A binder for this site on the DUF5615 domain-containing protein from Bacteroidota has to satisfy several kinds of chemistry at once. Nonpolar side chains cluster where a helix meets a strand, the strand offers backbone groups for hydrogen bonding, and amides and charges of both signs lie around them.

Target sequence: MKILANENFPKASIQWLRERHVDIISVGEHYSGSKDEEVMNLAIQENRTILTFDRDYGELIFKKGYKPLAGVVYFRWNSFTPEAPGQFIHELLTNADVQLTGNFSVIDENFIIRQRKI

Starting design, a 91-residue helical minibinder: MLRRLIRRFRRRLRRGGGAGSEEDYRLMMKIMFRISKEIAEKAEDEDIKLTAKLQARIIRREASGNVTAEVVRKFARYMKRLIELYEEELQ

A model of the two together, with the target as the first chain:
């Protein structure tokens, strides 16, 4: 599973995931200041699952027609430790019952997961 | 069985856990695990089923470690919301 972490994804989470051999590229490390459309295009080109806290990715998919078929995970979280998003996504990546590819996945603060096909 | 488990969960949650014991915390984790497994089996909504499956796995992992009042309170909050969604599906 190949990951593209949006700019605001915590550095501690990225490091935590890399220590566990997750293939992850960070927008904040290499493409700082990129617009959401540019991040979307990179993810589509490289077939990477997007991790984001930005609600605008839903609009890009369902209103603007972008097809990031590797999937998008949108965290609707207001407060968390820097490692928590990385730990949570690792639960999803290592769980055979969870299909991130092809889905816009919304995760709320009560651990409810909702998926919508892209 | 699921209704009885939910009533046990809600009753224990209302009593709170002032000076709760580790045994009480582990029992609460076990009840929540069983509820998660039942909801994962019985729910029709795919998002509810997926959420329940994930919660069951995480609860089992956390129950094998150091179970504190904070851990129990966190998963109880998640469980309350999951039960609400499941019960709405039944209406």

The binder's third helix carries most of the interface. D47 and T51 hydrogen-bond to the target's strand, L50, L54 and I58 cover nonpolar side chains, and K53, R57 and R61 face acidic ones. The fourth helix adds R77, Y78, R81 and L85. Each trial applies one or more mutations to the running best, initially this design. All structures and outcomes here are computed predictions, not measurements.

## Trial 1: L50F

L50F scores far below the starting design. The binder's leucine rests against target V98 and Q115, whereas the phenylalanine variant cannot be placed reliably on the target. The rigid ring may be too large for this space, though there are no dependable new contacts to confirm it.

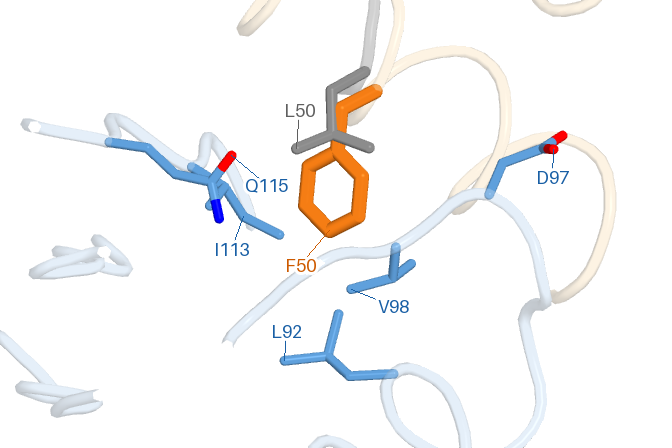
L50F near target V98, I113 and Q115, with the old side chain in gray, the new one in orange and target residues in blue. The close-ups each come from a single predicted structure, whose polar contacts are dashed; some don't hold up in repeat predictions, and the text doesn't count them.

## Trial 2: R61H

With R61H, the binder underperforms the running best in silico. Arginine forms a salt bridge with target E91, but histidine, shorter and mostly neutral, finds no lasting partner. Binder R57 also loses its hydrogen bond to target N95, so the cost may reflect both losses.

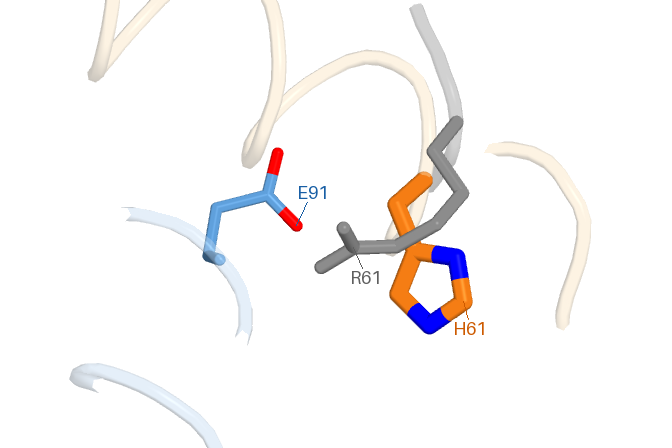
R61H beside target E91.

## Trial 3: D47T

D47T scores far below the running best. Threonine still touches target R114 but lacks the aspartate's hydrogen bond to the Q115 backbone, a plausible part of the penalty. Elsewhere, binder L50 gains contact with target I113, and binder R57 trades its bond to target N95 for one to the T94 backbone.

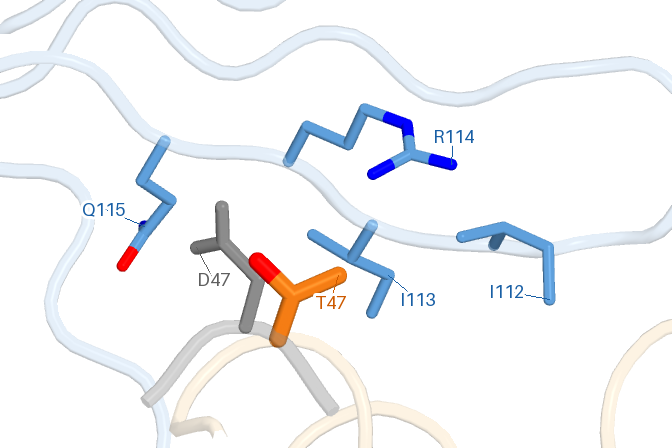
D47T with target I113, R114 and Q115.

## Trial 4: L50K and L54W

Together, L50K and L54W underperform in silico by a wide margin. Binder L50 lies against target V98 and Q115, and L54 sits among target F88, L92, F111 and I113. The variant has no dependable binding arrangement. Either a charge or a bulky indole could disrupt this largely nonpolar region, and the trial cannot separate them.

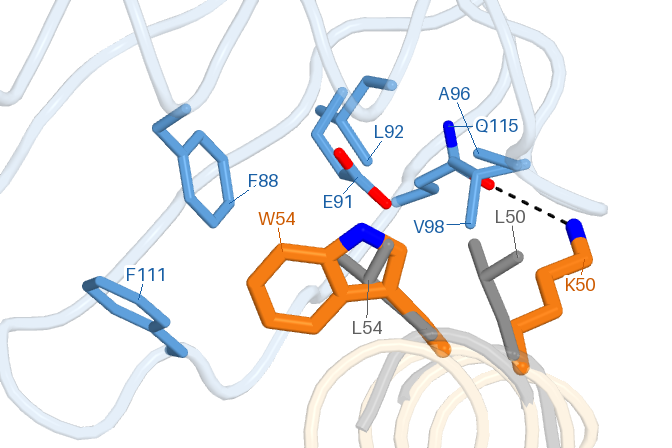
L50K and L54W among target F88, L92, V98, F111 and Q115.

## Trial 5: R61Y and Y78D

The pair R61Y and Y78D scores far below the running best. It removes the arginine that pairs with target E91 and puts a carboxylate where a ring lay against target N110 and F111. The predicted complex becomes too uncertain to read, and neither mutation can be blamed alone.

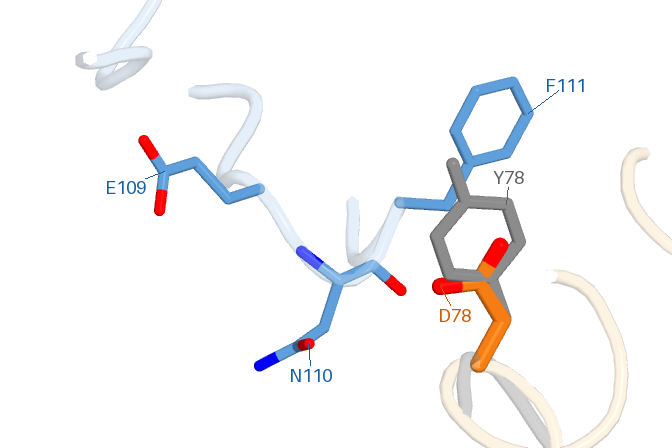
Y78D, laid onto the earlier design's pose, near target E109, N110 and F111.

## Trial 6: L54Y

L54Y underperforms the running best in silico. Tyrosine keeps the leucine's contacts with target F88, L92 and I113 and exchanges F111 for E91, while binder L50 reaches target I113. The ring is accommodated, but its hydroxyl may be costly to hold in such nonpolar surroundings.

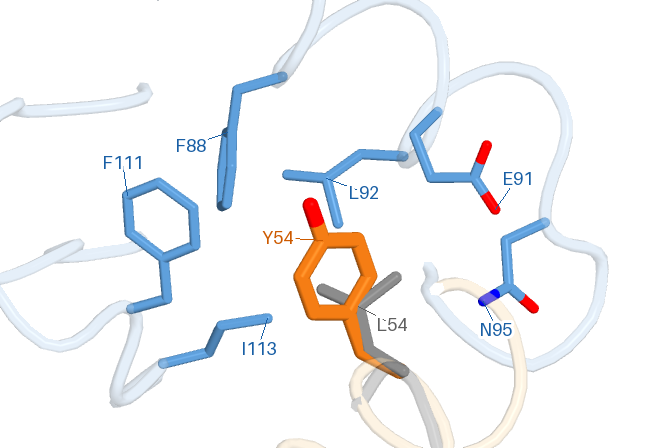
L54Y with target F88, E91, L92, F111 and I113.

## Trial 7: T51W

The T51W variant scores far below the running best. Threonine lies against target I112 and hydrogen-bonds to the I113 backbone; with tryptophan, the prediction settles on no credible placement. A position so close to the strand probably has little room for an indole, which also lacks threonine's hydroxyl.

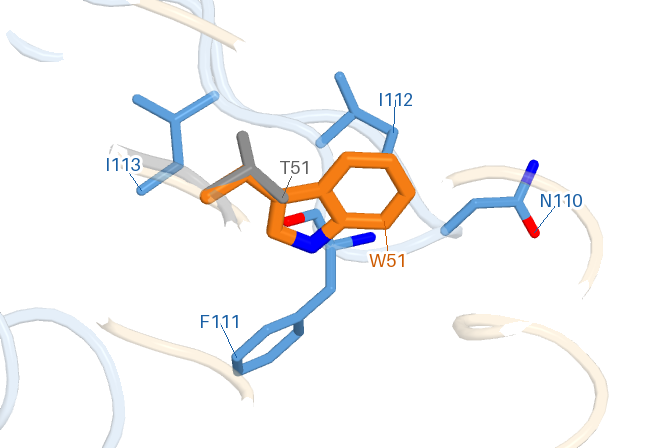
T51W, laid onto the earlier design's pose, beside target F111, I112 and I113.

## Trial 8: L27A and V71E

L27A and V71E together score about level with the running best and are not kept. These positions, in the binder's second and fourth helices respectively, make no persistent contact with the target before or after mutation, which may explain the tolerance.

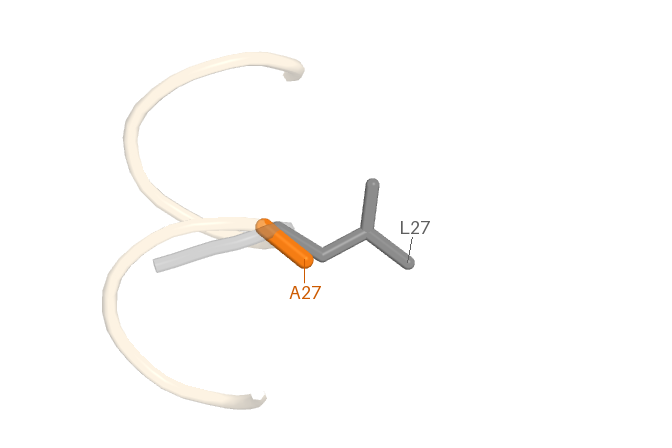
L27A, with no target residue close enough to be drawn.

## Trial 9: L82A

L82A underperforms in silico. Leucine and alanine alike only graze target I112 from the fourth helix, and binder R57 gains a hydrogen bond to the backbone of target T94. These contacts do not explain the decline, although the leucine might support the binder's own fold.

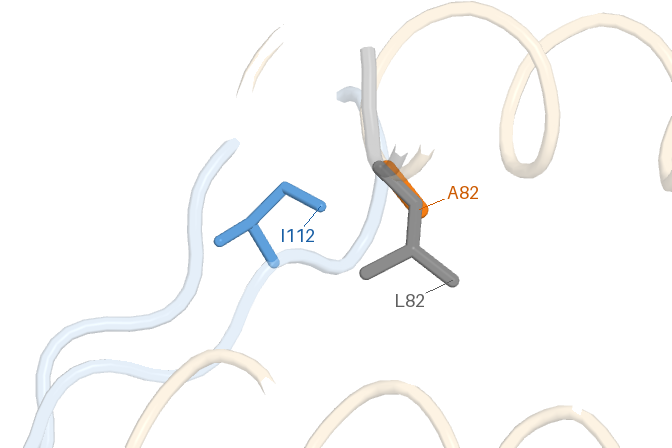
L82A near target I112.

## Trial 10: L54F

L54F scores on a par with the running best, so leucine stays. Phenylalanine retains target F88, L92 and I113, gives up F111 and reaches E91, N95 and V98. Binder L50 gains target I113, while binder I58 loses target E91. Broader contact thus brings no predicted advantage, and the comparison with tyrosine suggests that the hydroxyl is that residue's liability.

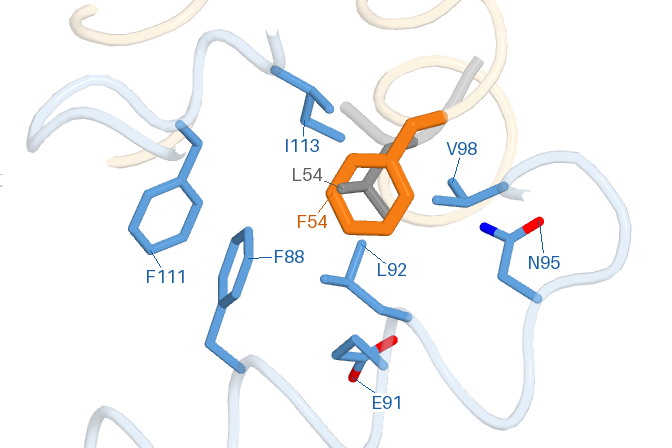
L54F among target F88, E91, L92, N95, V98 and I113.

## Trial 11: R57S

R57S neither outperforms nor underperforms in silico, and is not carried forward. Serine preserves the hydrogen bond to target N95 but gives up arginine's packing there and its salt bridge with target D97. Binder L54 now touches N95 as well. The salt bridge appears dispensable, as ion pairs exposed to water often are.

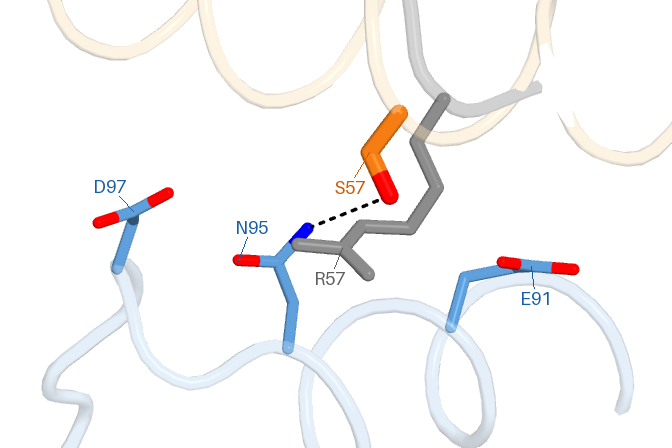
R57S with target E91, N95 and D97.

## Trial 12: R61F

R61F scores below the running best. The ring makes no sustained contact in place of the salt bridge to target E91. Binder R57 pairs with E91 instead and loses its hydrogen bond to target N95, a rearrangement that apparently falls short of replacing R61.

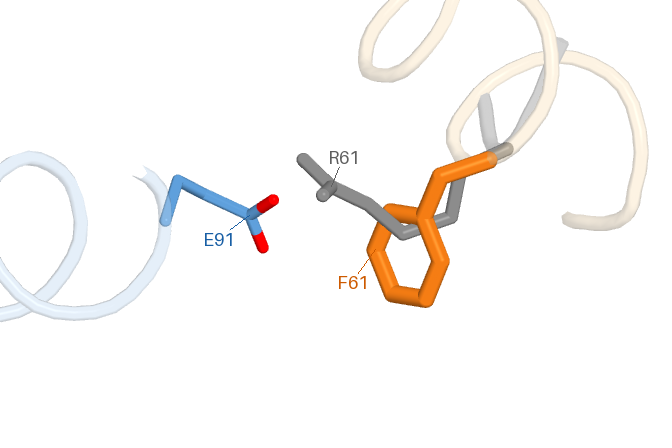
R61F beside target E91.

## Trial 13: R57D and Y78A

Combined, R57D and Y78A outperform the starting design in silico, and the variant becomes the running best. Aspartate keeps the hydrogen bond to target N95, although a like-charge approach to target D97 replaces the salt bridge. Alanine only brushes target N110 and F111, where tyrosine made fuller contact. Meanwhile, binder D47 gains target I113 and binder L54 gains target N95.

Smaller side chains may let the third helix settle more favorably, but neither mutation can take the credit alone. Both are carried forward.

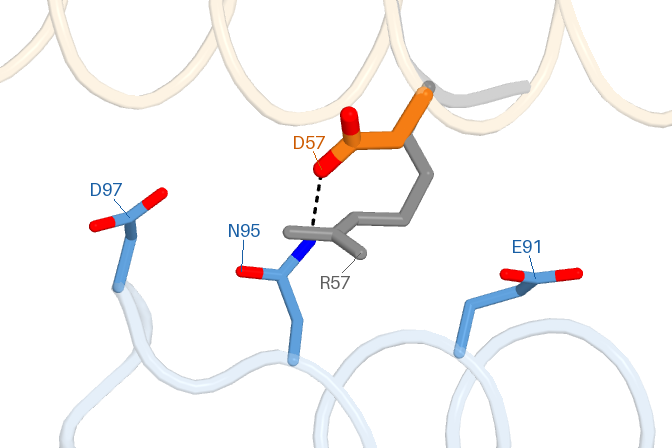
R57D with target E91, N95 and D97.

## Trial 14: D47E and K53R

D47E with K53R scores far below the new running best. Glutamate retains target R114 and the bond to the Q115 backbone but loses I113, while arginine adds a salt bridge to target D97, which lysine only touched. Binder L54 shifts from target F88 to V98, and binder Q55 bonds to the backbone of target N110. The added polar contacts may come at the price of a displaced helix, though each mutation's share is unknown.

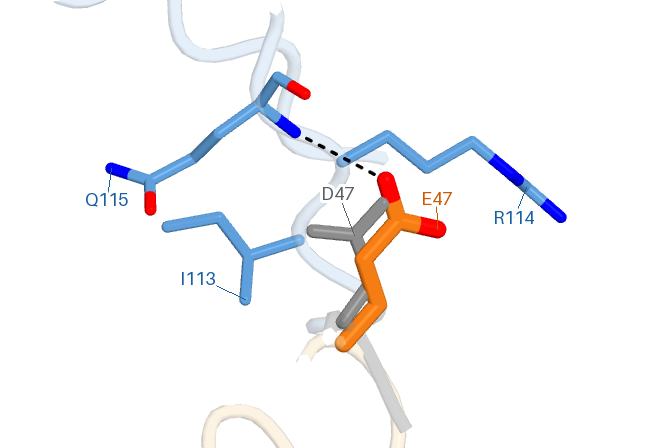
D47E beside target I113, R114 and Q115.

## Trial 15: R61L and R77S

With R61L and R77S, the binder underperforms heavily in silico. Serine maintains the hydrogen bond from position 77 to target N110, whereas leucine merely skims target E91 and cannot form a salt bridge. Binder L54 also loses target N95. The missing ion pair is a likely cause, but this trial does not isolate it.

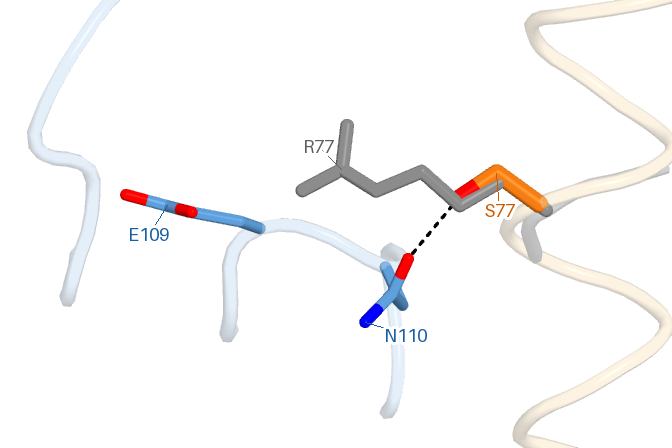
R77S near target E109 and N110.

## Trial 16: D47Q

D47Q scores far below the running best. Glutamine keeps target R114 and the bond to the Q115 backbone, but leans on Q115 instead of I113. Other contacts shift too: binder Q55 bonds to the backbone of target N110, binder I58 gains target F88, and binder L54 loses target N95. Keeping the Q115 bond is evidently not enough, so aspartate's length or charge probably matters.

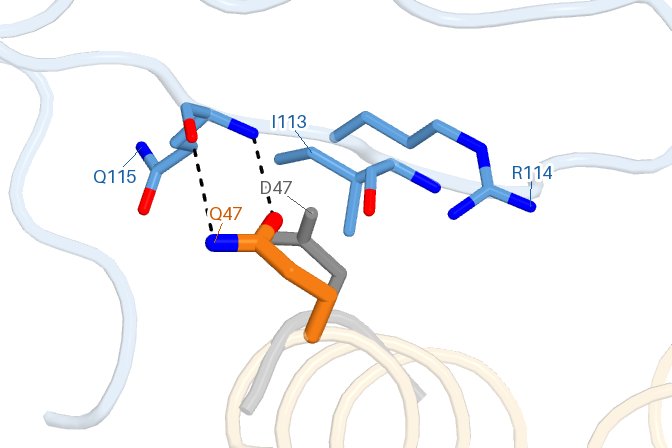
D47Q with target I113, R114 and Q115.

## Trial 17: R61L

On its own, R61L greatly underperforms the running best in silico. The salt bridge with target E91 gives way to a glancing contact, with no changes elsewhere. This mutation suffices for a decline like that in trial 15, leaving the effect of R77S unresolved. Together with the histidine and phenylalanine results, it points to a need for a long, positive side chain.

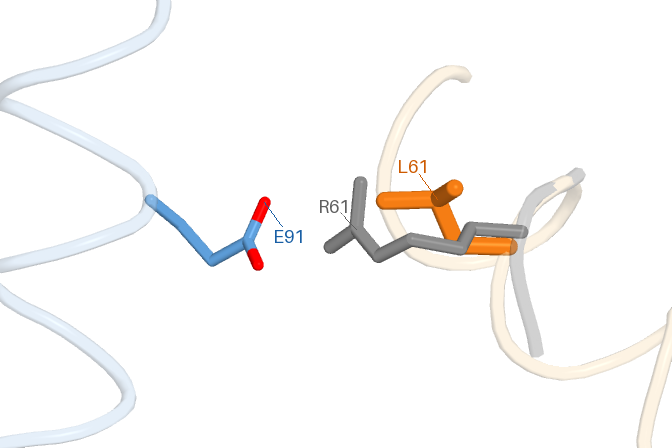
R61L beside target E91.

## Trial 18: D47N

D47N scores below the running best, though less severely than D47Q. Asparagine holds on to target R114 and the Q115 backbone but loses I113. Because it is nearly aspartate's size and uncharged, the result suggests that the charge contributes, perhaps through the nearby R114, and that glutamine's extra length adds a further cost.

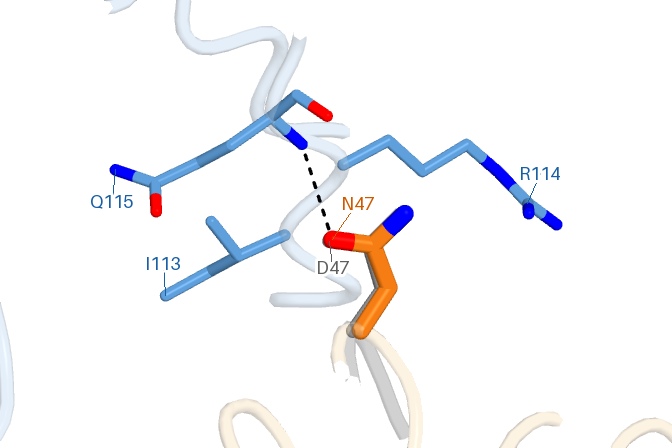
D47N near target I113, R114 and Q115.

## Trial 19: L54V

L54V outperforms the running best in silico and is kept. Valine retains target F88, L92 and I113 while giving up N95. Binder L50 gains target I113 as binder D47 loses it, binder I58 reaches target F88, and binder D57 is no longer close to the like charge of target D97. The compact side chain may let its neighbors fit better and ease that repulsion, although similar shifts also occur in variants that score lower.

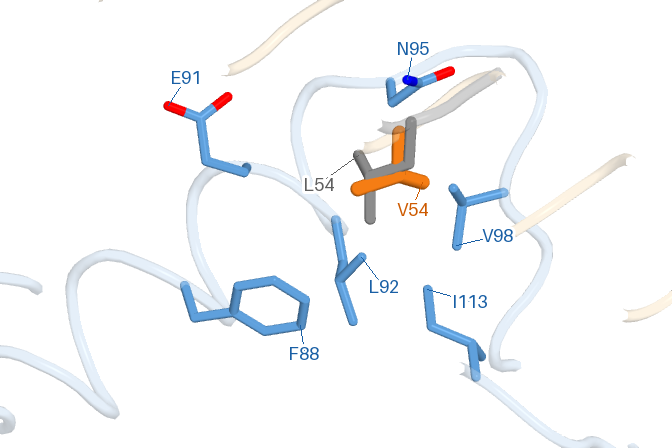
L54V among target F88, L92, N95 and I113.

## The resulting design

The overall best carries L54V, R57D and Y78A. It scores above the starting design, and its interface is predicted with confidence.

Final sequence: MLRRLIRRFRRRLRRGGGAGSEEDYRLMMKIMFRISKEIAEKAEDEDIKLTAKVQADIIRREASGNVTAEVVRKFARAMKRLIELYEEELQ

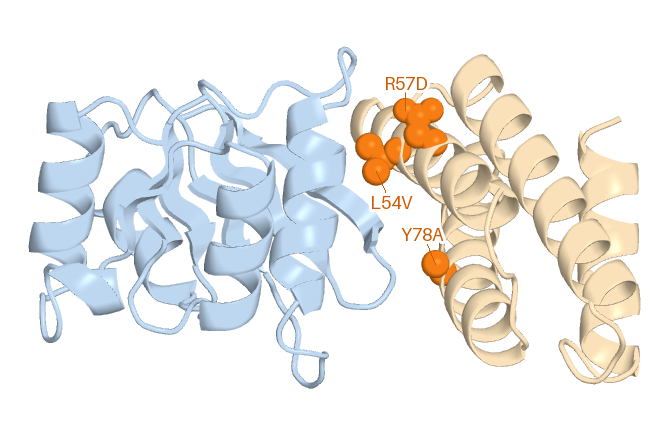
The final complex, with the target in pale blue, the binder in pale orange and the side chains that differ from the start as orange spheres.

## What the target asks of a binder

Along the target's strand, the predictions favor short polar side chains: binder D47 bonded to the Q115 backbone and binder T51 to the I113 backbone. Every replacement tried at 47 scores lower, even asparagine, as does tryptophan at 51. Farther along the helix, they favor arginine at 61 opposite target E91, a role that histidine, phenylalanine and leucine do not fill.

Between these anchors, the preferred surface is aliphatic, with binder L50, V54 and I58 covering target F88, L92, V98 and I113. Added bulk is best avoided at 50. At 54, valine improves on leucine, phenylalanine is tolerated and tyrosine is disfavored.

Position 57 keeps its hydrogen bond to target N95 with a short polar residue and appears to need no salt bridge to D97. Alanine serves at 78, at least alongside D57, while binder K74, R77, R81 and L85 maintain the fourth helix's contact with target N110, F111 and I112. Binder L82 is worth retaining despite its marginal contact. Overall, the predictions favor a compact nonpolar center between closely matched polar anchors, and extra contacts alone do not improve a design.